The starting design is a 78-residue minibinder whose first strand pairs with a strand of the target, a PepSY-like domain-containing protein from Runella sp.

Target: MKKYLLPAVLILLNLQSCKQKVSYDHLPQGVKTNFAAHVTDAKEVTWEKNLDYYFAYFTMNGEQGMAVFYRADGNWLETDQALSINDLTAEQRKMLMRYKSADIKKMTEVKKNDNTDEIKVKIAQ

Starting design: MFYIYIVLTNSPRRARLYKRYFIELARAVRRRSGRAPRIRVVSAERTDGLNVFRVIADEDLPEDFFDDFDDFFRLRRR

Folding the sequences together gives this model.
């Protein structure tokens, strides 16, 4: 993807795209409400804001997670959750059975508010 | 060493777009470093509502290889 088109433009875009840490007390109420509704048993939750987006970073069952909420009413957009093999359904695990666990370098489930449910896997052999 | 990228998606529309997306990622790496990673689509399958897409690359693709997908195809929703 063309995130960085030119050196000078890339520098300016990076400065303008910085995420800012946000305390829980300064979150819009809609974001707080929707976080509780969509993310259960989250631990070590931290928050960042970029433009109209609020990002929650957390740990769930020992794995890193992230969720994204839009504007003050806090419409939930997406949840990304790091997975292990044991978190997969039998059907999903079947698709990965040919690979050694040690070769799986990253596995993330992405759920979106349009009912998209994807698992992205990176393997190095 | 080579890398295998796998997407398991419930979205047939997104499955159809992933080949183009990986090609564009390879072009972005070429633009930045002067050498394109070689990529090859190994399989694109559908079974019981699950779409499976596999790509082999001869070098690591950017860490954000899926982060820009929706932006690239303008699939953002609210």
């Amino acid at each position: 993807m063309k995130k960085y088109l030119l050196p000078a433009v890339l520098i300016l875009l990076n400065l303008q795209s910085c995420k800012q840490k946000v305390s829980y007390d300064h979150l819009p109420q809609g974001v707080k409400t929707n976080f509780a509704a969509h993310v259960t048993d989250a631990k070590e939750v931290t928050w960042e804001k970029n433009l109209d987006y609020y990002f929650a970073y957390f740990t769930m069952n020992g794995e890193q997670g992230m969720a994204v909420f839009y504007r003050a009413d806090g419409n939930w957009l997406e949840t990304d959750q790091a997975l292990s093999i044991n978190d997969l359904t039998a059907e999903q695990r079947k698709m990965l059975m040919r690979y050694k666990s040690a070769d799986i370098k990253k596995m993330t489930e992405v759920k979106k508010n349009d009912n998209t449910d994807e698992i992205k896997v990176k393997i190095a052999q | 060493m080579f890398y295998i990228y796998i997407v398991l998606t419930n979205s047939p529309r997104r499955a159809r777009l992933y080949k183009r997306y990986f090609i564009e990622l390879a072009r972005a790496v070429r633009r930045r470093s002067g050498r394109a990673p070689r990529i090859r689509v190994v399989s694109a399958e559908r079974t019981d509502g699950l779409n499976v897409f596999r790509v082999i690359a001869d070098e690591d693709l950017p860490e954000d290889f899926f982060d820009d997908f929706d932006d690239f195809f303008r699939l953002r929703r609210r």

Every structure and binding outcome here is computed, not measured. Binder residues 2, 4, 6, 8 and 10 form backbone hydrogen bonds along the target from Gln125 to Asp117, while both binder helices reach charged target side chains. Each candidate makes replacements in the template, the best binder so far.

Candidate 1. Binder Ile4 rests against target Tyr99 and Ile123, and Arg54 lies near target Arg98. Do Ile4Phe, Glu24Ser, Arg54Lys and Phe72Trp favour binding or disfavour it?

Result: They are predicted to disfavour it. Lys54 hydrogen-bonds to target Tyr99, but Phe4 leaves that residue, perhaps because its ring fits poorly.

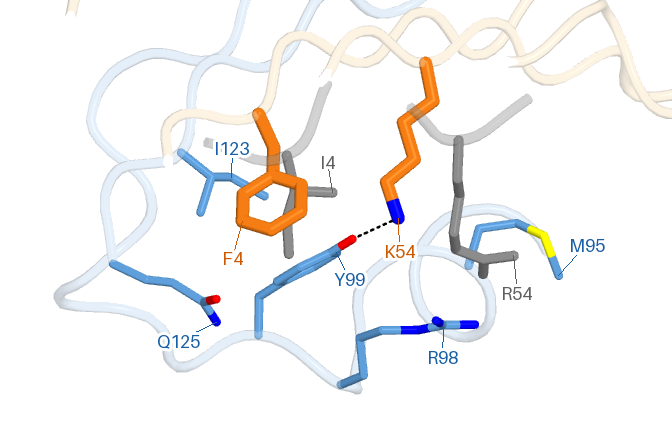
Ile4Phe and Arg54Lys (old side chains gray, new orange) beside target Arg98, Tyr99 and Ile123 (blue). Here and below, any dashes link polar atoms that lie close in one sampled model; the text follows the consensus of the predictions, so the two can differ.

Candidate 2. Helical binder residues Arg14 and Asp70 form salt bridges with target Glu118 and Lys112, respectively. Are Phe2Trp, Arg14Met, Phe66Leu and Asp70Asn likely to strengthen binding?

Result: No, they probably weaken it greatly. Both bridges vanish, and Met14 offers Glu118 no polar substitute, which may contribute.

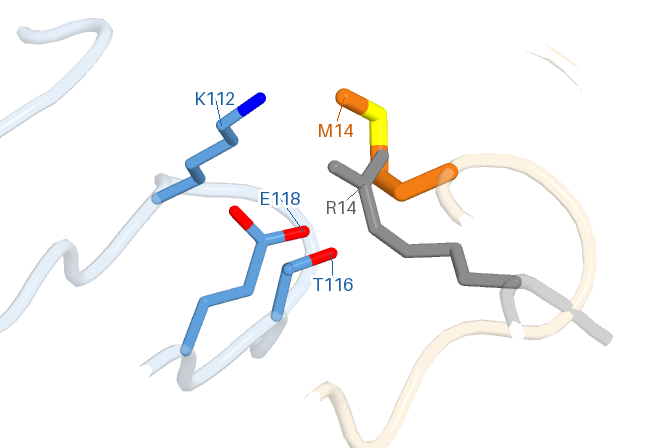
Arg14Met beside target Lys112, Thr116 and Glu118.

Candidate 3. On the pairing strand, Val7 grazes target Glu118 and Leu8 contacts target Gln92, Met95 and Ile119. Do Phe2Leu, Tyr3Phe, Val7Asn and Leu8Met make a stronger binder?

Result: No, a weaker one is predicted. Met8 keeps those contacts and Asn7 bonds to Glu118, but binder Thr9 loses its own bond there. Asparagine may also suit a strand poorly.

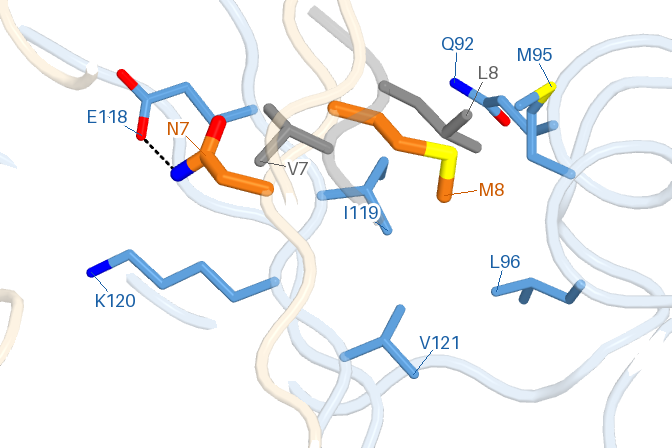
Leu8Met and Val7Asn beside target Met95, Glu118 and Ile119.

Candidate 4. Binder loop residue Glu63 bridges to target Lys106 and Lys122, and Arg78 touches target Tyr70. Is binding enhanced by Leu50Pro, Glu63Lys, Asp68Asn and Arg78Tyr?

Result: No, predicted binding is diminished. Those contacts disappear; charge reversal near lysines or proline within a strand could be responsible.

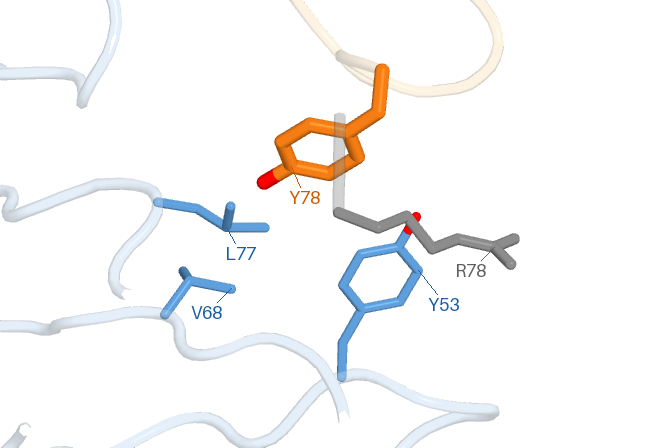
Arg78Tyr near target Tyr53, Val68 and Leu77, with the old binder overlaid on the new pose.

Candidate 5. Binder Thr9 hydrogen-bonds to target Glu118, and Val52 touches target Met95. If only improvements merit the budget, does Thr9Ser with Glu24Arg, Arg31Ala and Val52Ile qualify?

Result: It doesn't; predicted binding is flat. Ser9 and Ile52 preserve those contacts, probably because their chemistry changes little.

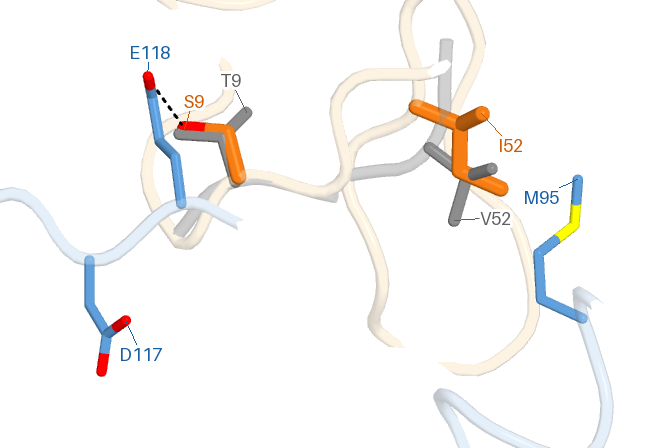
Thr9Ser and Val52Ile beside target Glu118 and Met95.

Candidate 6. Binder Tyr5 lies against target Lys122, and Arg14 pairs with target Glu118. Which way does binding move with Tyr5Trp, Arg14His, Arg31Lys and Arg54His?

Result: Sharply downward, in the model. The pose shifts, yet Trp5 retains Lys122 and His14 hydrogen-bonds to Glu118, so the contacts explain little.

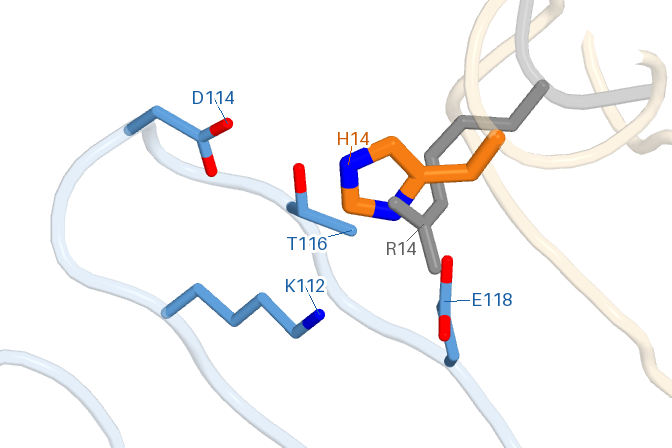
Arg14His beside target Lys112, Thr116 and Glu118.

Candidate 7. Binder Leu8 meets target Gln92, Met95 and Ile119; loop residue Leu61 has no steady partner. Do Leu8Ile and Leu61Val favour binding or disfavour it?

Result: They are predicted to favour it, and both enter the template. Ile8 keeps only Met95 and the backbone bond to Ile119, while the shifted pose brings binder Tyr5 onto target Lys120 and Val7 onto target Glu118. Beta-branched isoleucine may steady the strand, though Val61 could contribute.

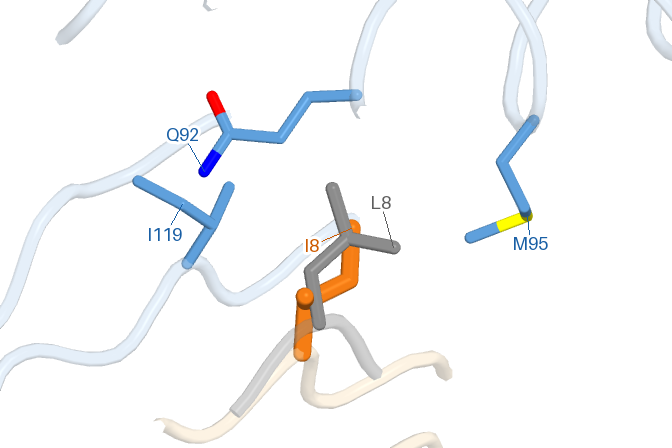
Leu8Ile beside target Gln92, Met95 and Ile119.

Candidate 8. Binder Ile6 touches target Tyr99, and Asp67 bridges to target Lys122. Are Ile6Leu and Asp67Glu likely to strengthen binding?

Result: No, they are probably neutral. Leu6 adds packing against target Val121 and Ile123 while Glu67 loses the bridge, possibly an even trade.

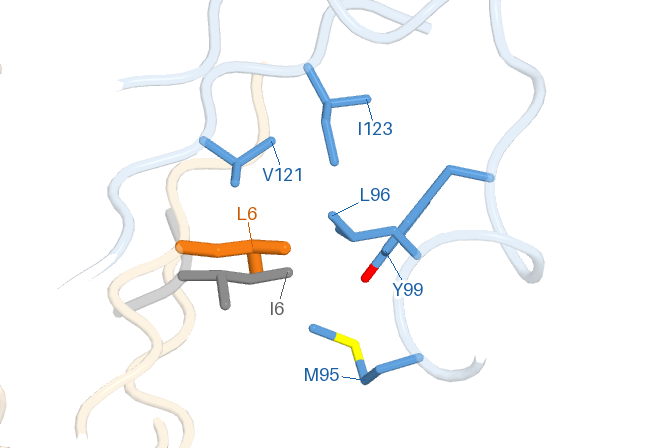
Ile6Leu beside target Tyr99, Val121 and Ile123.

Candidate 9. Binder Phe2 holds target Gln125 through its backbone, and Phe73 skims target Lys112. Do Phe2Glu and Phe73Tyr make a stronger binder?

Result: No, it is predicted to bind about as well. Glu2 adds contact with Gln125 and keeps the backbone bond, which may matter more.

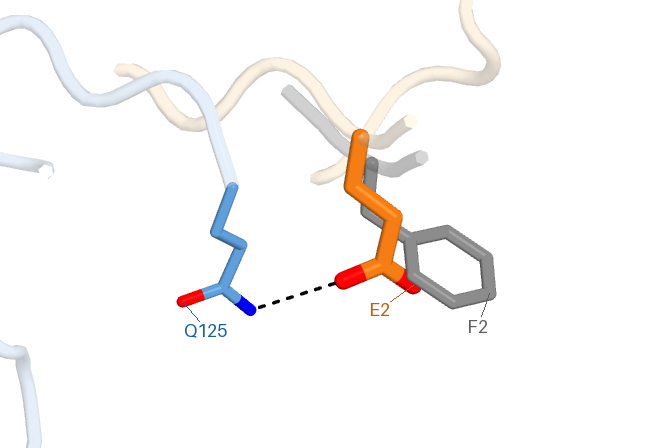
Phe2Glu beside target Gln125.

Candidate 10. Binder Met1 and Phe2 both contact target Gln125. Is binding enhanced by Met1Gly and Phe2Glu?

Result: No, modelled binding is diminished. Gly1 hardly reaches Gln125. Since candidate 9 tolerates Glu2, glycine is the likelier cause, perhaps loosening the strand's end.

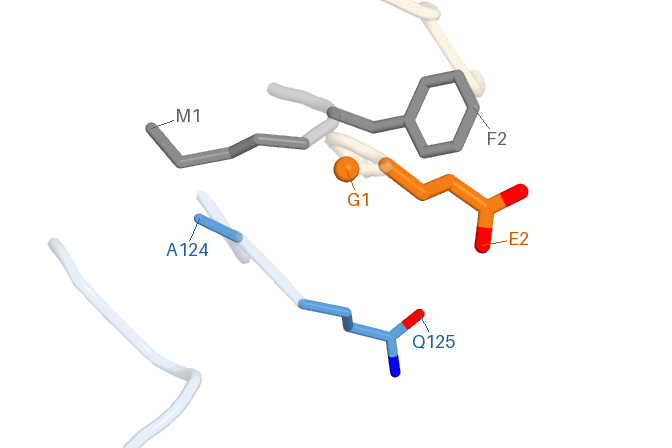
Phe2Glu and Met1Gly beside target Ala124 and Gln125.

Candidate 11. Binder Thr9 and Tyr18 hydrogen-bond to target Glu118, and Asp48 bridges to target Arg98. Do Phe2Arg, Thr9Ala, Tyr18His and Asp48Gly qualify as an improvement?

Result: They don't; predicted binding drops steeply. His18 keeps its bond, but Ala9 lacks a hydroxyl and Gly48 loses the bridge, both plausible costs.

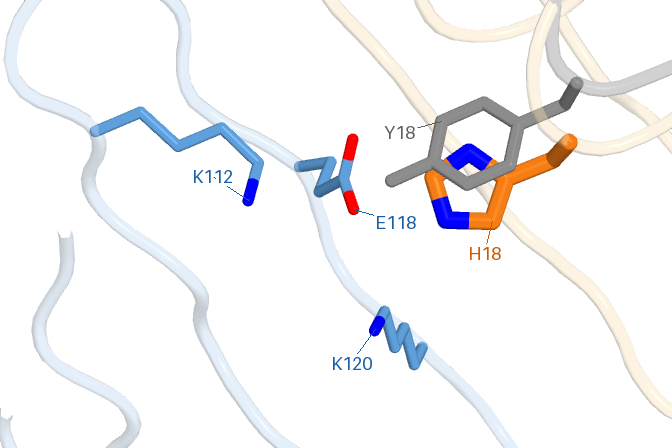
Tyr18His beside target Lys112, Glu118 and Lys120.

Candidate 12. Binder Tyr5 lies across target Lys120 and Lys122, and Asp68 grazes target Leu12. Which way does binding move with Tyr5Asp and Asp68Ile?

Result: Far downward, by prediction. Asp5 bridges to Lys122 but leaves Lys120, and Ile68 meets target Leu12 and Gln16. A ring covering the lysines' hydrocarbon stems may be worth more than a charge pair.

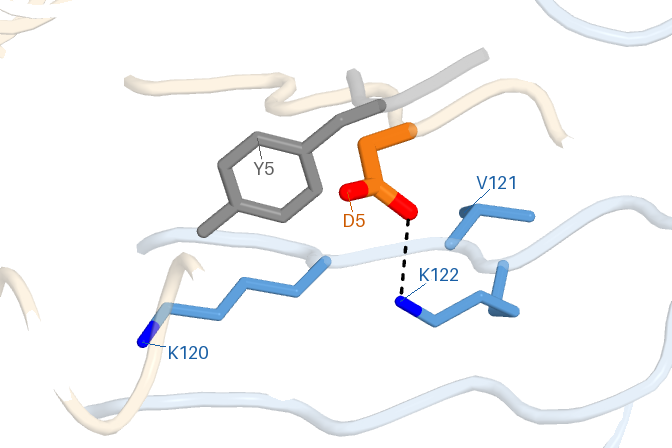
Tyr5Asp beside target Lys120 and Lys122.

Candidate 13. Binder Arg14 pairs with target Glu118 but sits near positively charged target Lys112; binder Pro62 and Glu63 now lack steady partners. Do Arg14Ser, Pro62Gly, Glu63Pro and Phe73Tyr favour binding or disfavour it?

Result: They are predicted to favour it, and all enter the template. Ser14 hydrogen-bonds to Glu118, plausibly without arginine's repulsion, and Pro63 meets target Tyr4. Neither effect is isolated.

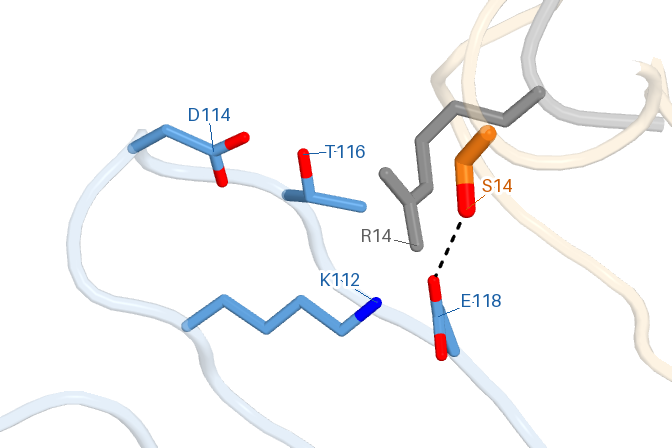
Arg14Ser beside target Lys112 and Glu118.

Candidate 14. Binder Val29 touches target Leu5, and Arg74 bridges to target Glu78 and Asp80. Are Val29Leu, Ser33Pro, Arg54Lys and Arg74Ser likely to strengthen binding?

Result: No, they probably weaken it. Ser74 gains a backbone bond to target Asn50, but the earlier contacts disappear, and Pro33 may disturb the binder's first helix.

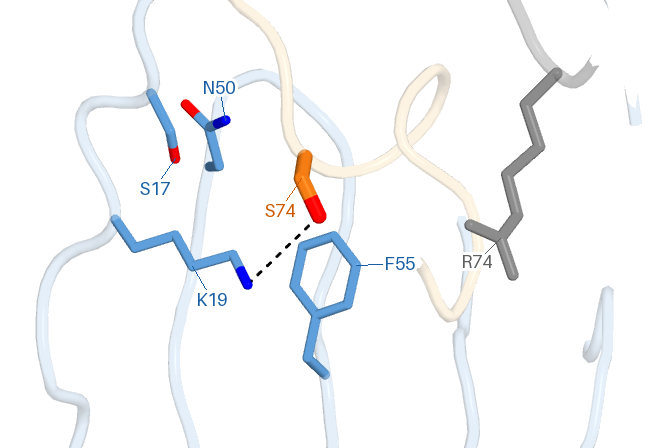
Arg74Ser near target Asn50 and Phe55, with the old binder overlaid on the new pose.

Candidate 15. Binder Ile8 contacts target Met95, and Thr9 bonds to target Asp117's backbone. Do Ile8Val, Thr9Lys, Arg32Asp and Tyr73Trp make a stronger binder?

Result: No, a much weaker one is predicted. Val8 retains Met95. Lys9 pairs with target Glu118 but approaches target Lys112, and binder Ser14 loses its bond, suggesting repulsion and competition.

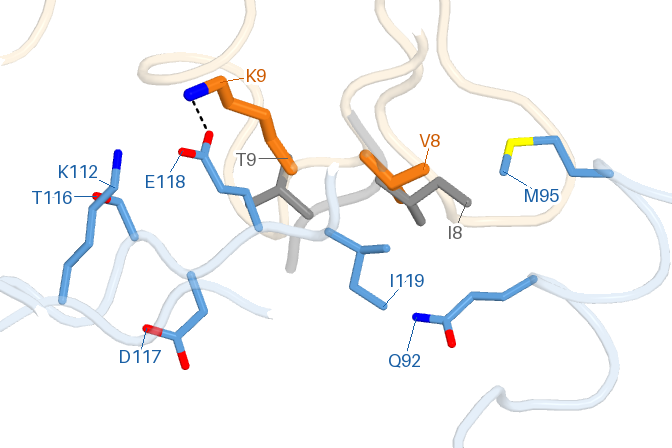
Ile8Val and Thr9Lys beside target Met95, Lys112 and Glu118.

Candidate 16. Binder Val7 rests against target Glu118 and Lys120, and Ile4 reaches target Gln125. Is binding enhanced by Met1Gln, Ile4Met, Val7Lys and Pro37Tyr?

Result: No, computed binding is greatly diminished. Met4 loses Gln125. Lys7 pairs with Glu118 near target Lys112 while binder Tyr18 loses Glu118, again suggesting competition.

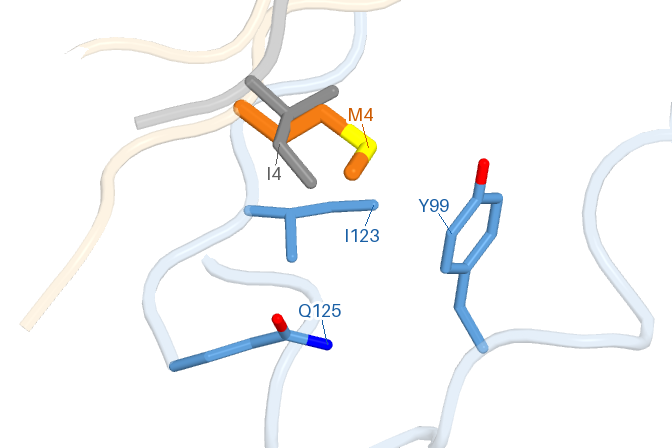
Ile4Met beside target Tyr99, Ile123 and Gln125.

Candidate 17. Binder Asp48 skims target Lys94, and Phe66 leans on target Lys122. Do Asp48Phe and Phe66Tyr qualify as an improvement?

Result: They don't; predicted binding falls sharply. Phe48 meets target Glu91, and Tyr66 moves to target Lys106 and Thr108. The shifted pose costs binder Ile4 and Tyr5 some packing, a possible cause.

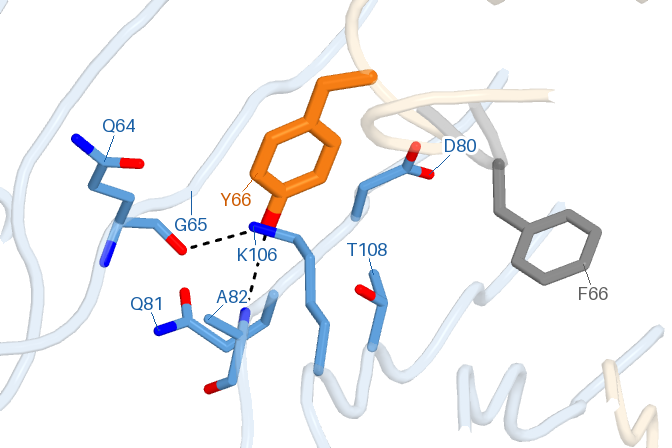
Phe66Tyr near target Lys106 and Thr108, with the old binder overlaid on the new pose.

Candidate 18. Binder Leu50 touches target Glu91, and Asp71 bridges to target Lys19. Which way does binding move with Leu50Phe, Asp60Ala, Pro63Leu and Asp71Glu?

Result: Nowhere; predicted binding stays flat. Glu71 keeps the bridge. Phe50 adds target Gln92 and Met95 as binder Val52 loses Met95, perhaps cancelling the gain.

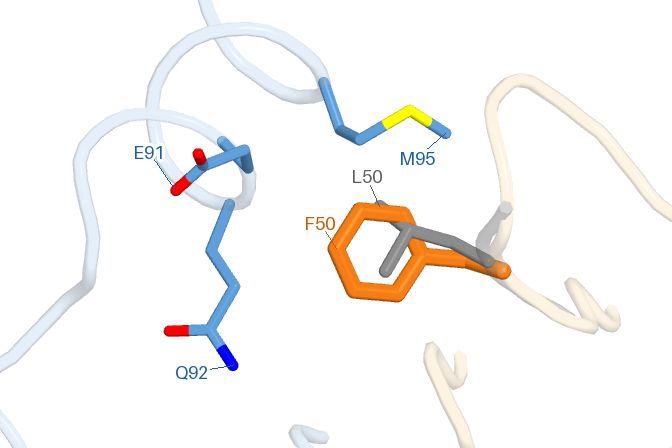
Leu50Phe beside target Glu91, Gln92 and Met95.

The best design is candidate 13, carrying Leu8Ile, Arg14Ser, Leu61Val, Pro62Gly, Glu63Pro and Phe73Tyr. It is predicted to bind far better than the start.

Final design: MFYIYIVITNSPRSARLYKRYFIELARAVRRRSGRAPRIRVVSAERTDGLNVFRVIADEDVGPDFFDDFDDFYRLRRR

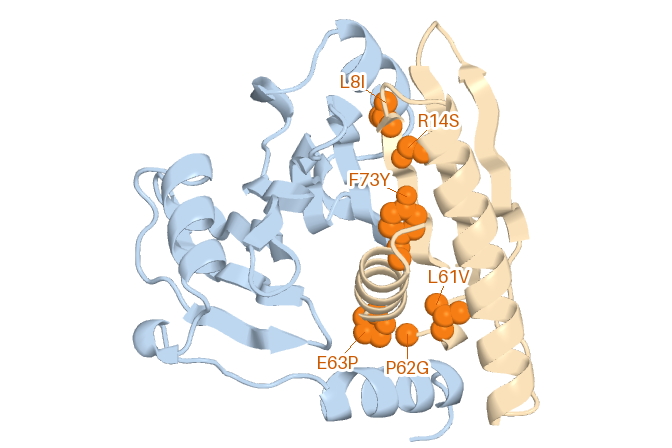
The final complex, with the target pale blue, the binder pale orange and changed side chains as orange spheres.

The predictions favour a binder strand paired along target residues 117 to 125, although grouped replacements leave individual preferences tentative. They point to aliphatic side chains at binder positions 4, 6 and 8 (isoleucine at 4 and 8) facing target Tyr99 and Met95, with Tyr5 and Val7 against target Lys120. Around target Glu118, they favour neutral hydrogen-bond donors at binder positions 9, 14 and 18. The second helix supplies Phe66 against target Lys122, acids at 70 and 71 for target lysines, and Arg74 for target Glu78 and Asp80.

The predictions disfavour binders with lysine at 7 or 9, aspartate at 5, glycine at 1, or proline introduced into a strand or helix. A new salt bridge appears to be a poor trade when it displaces existing packing or hydrogen bonds.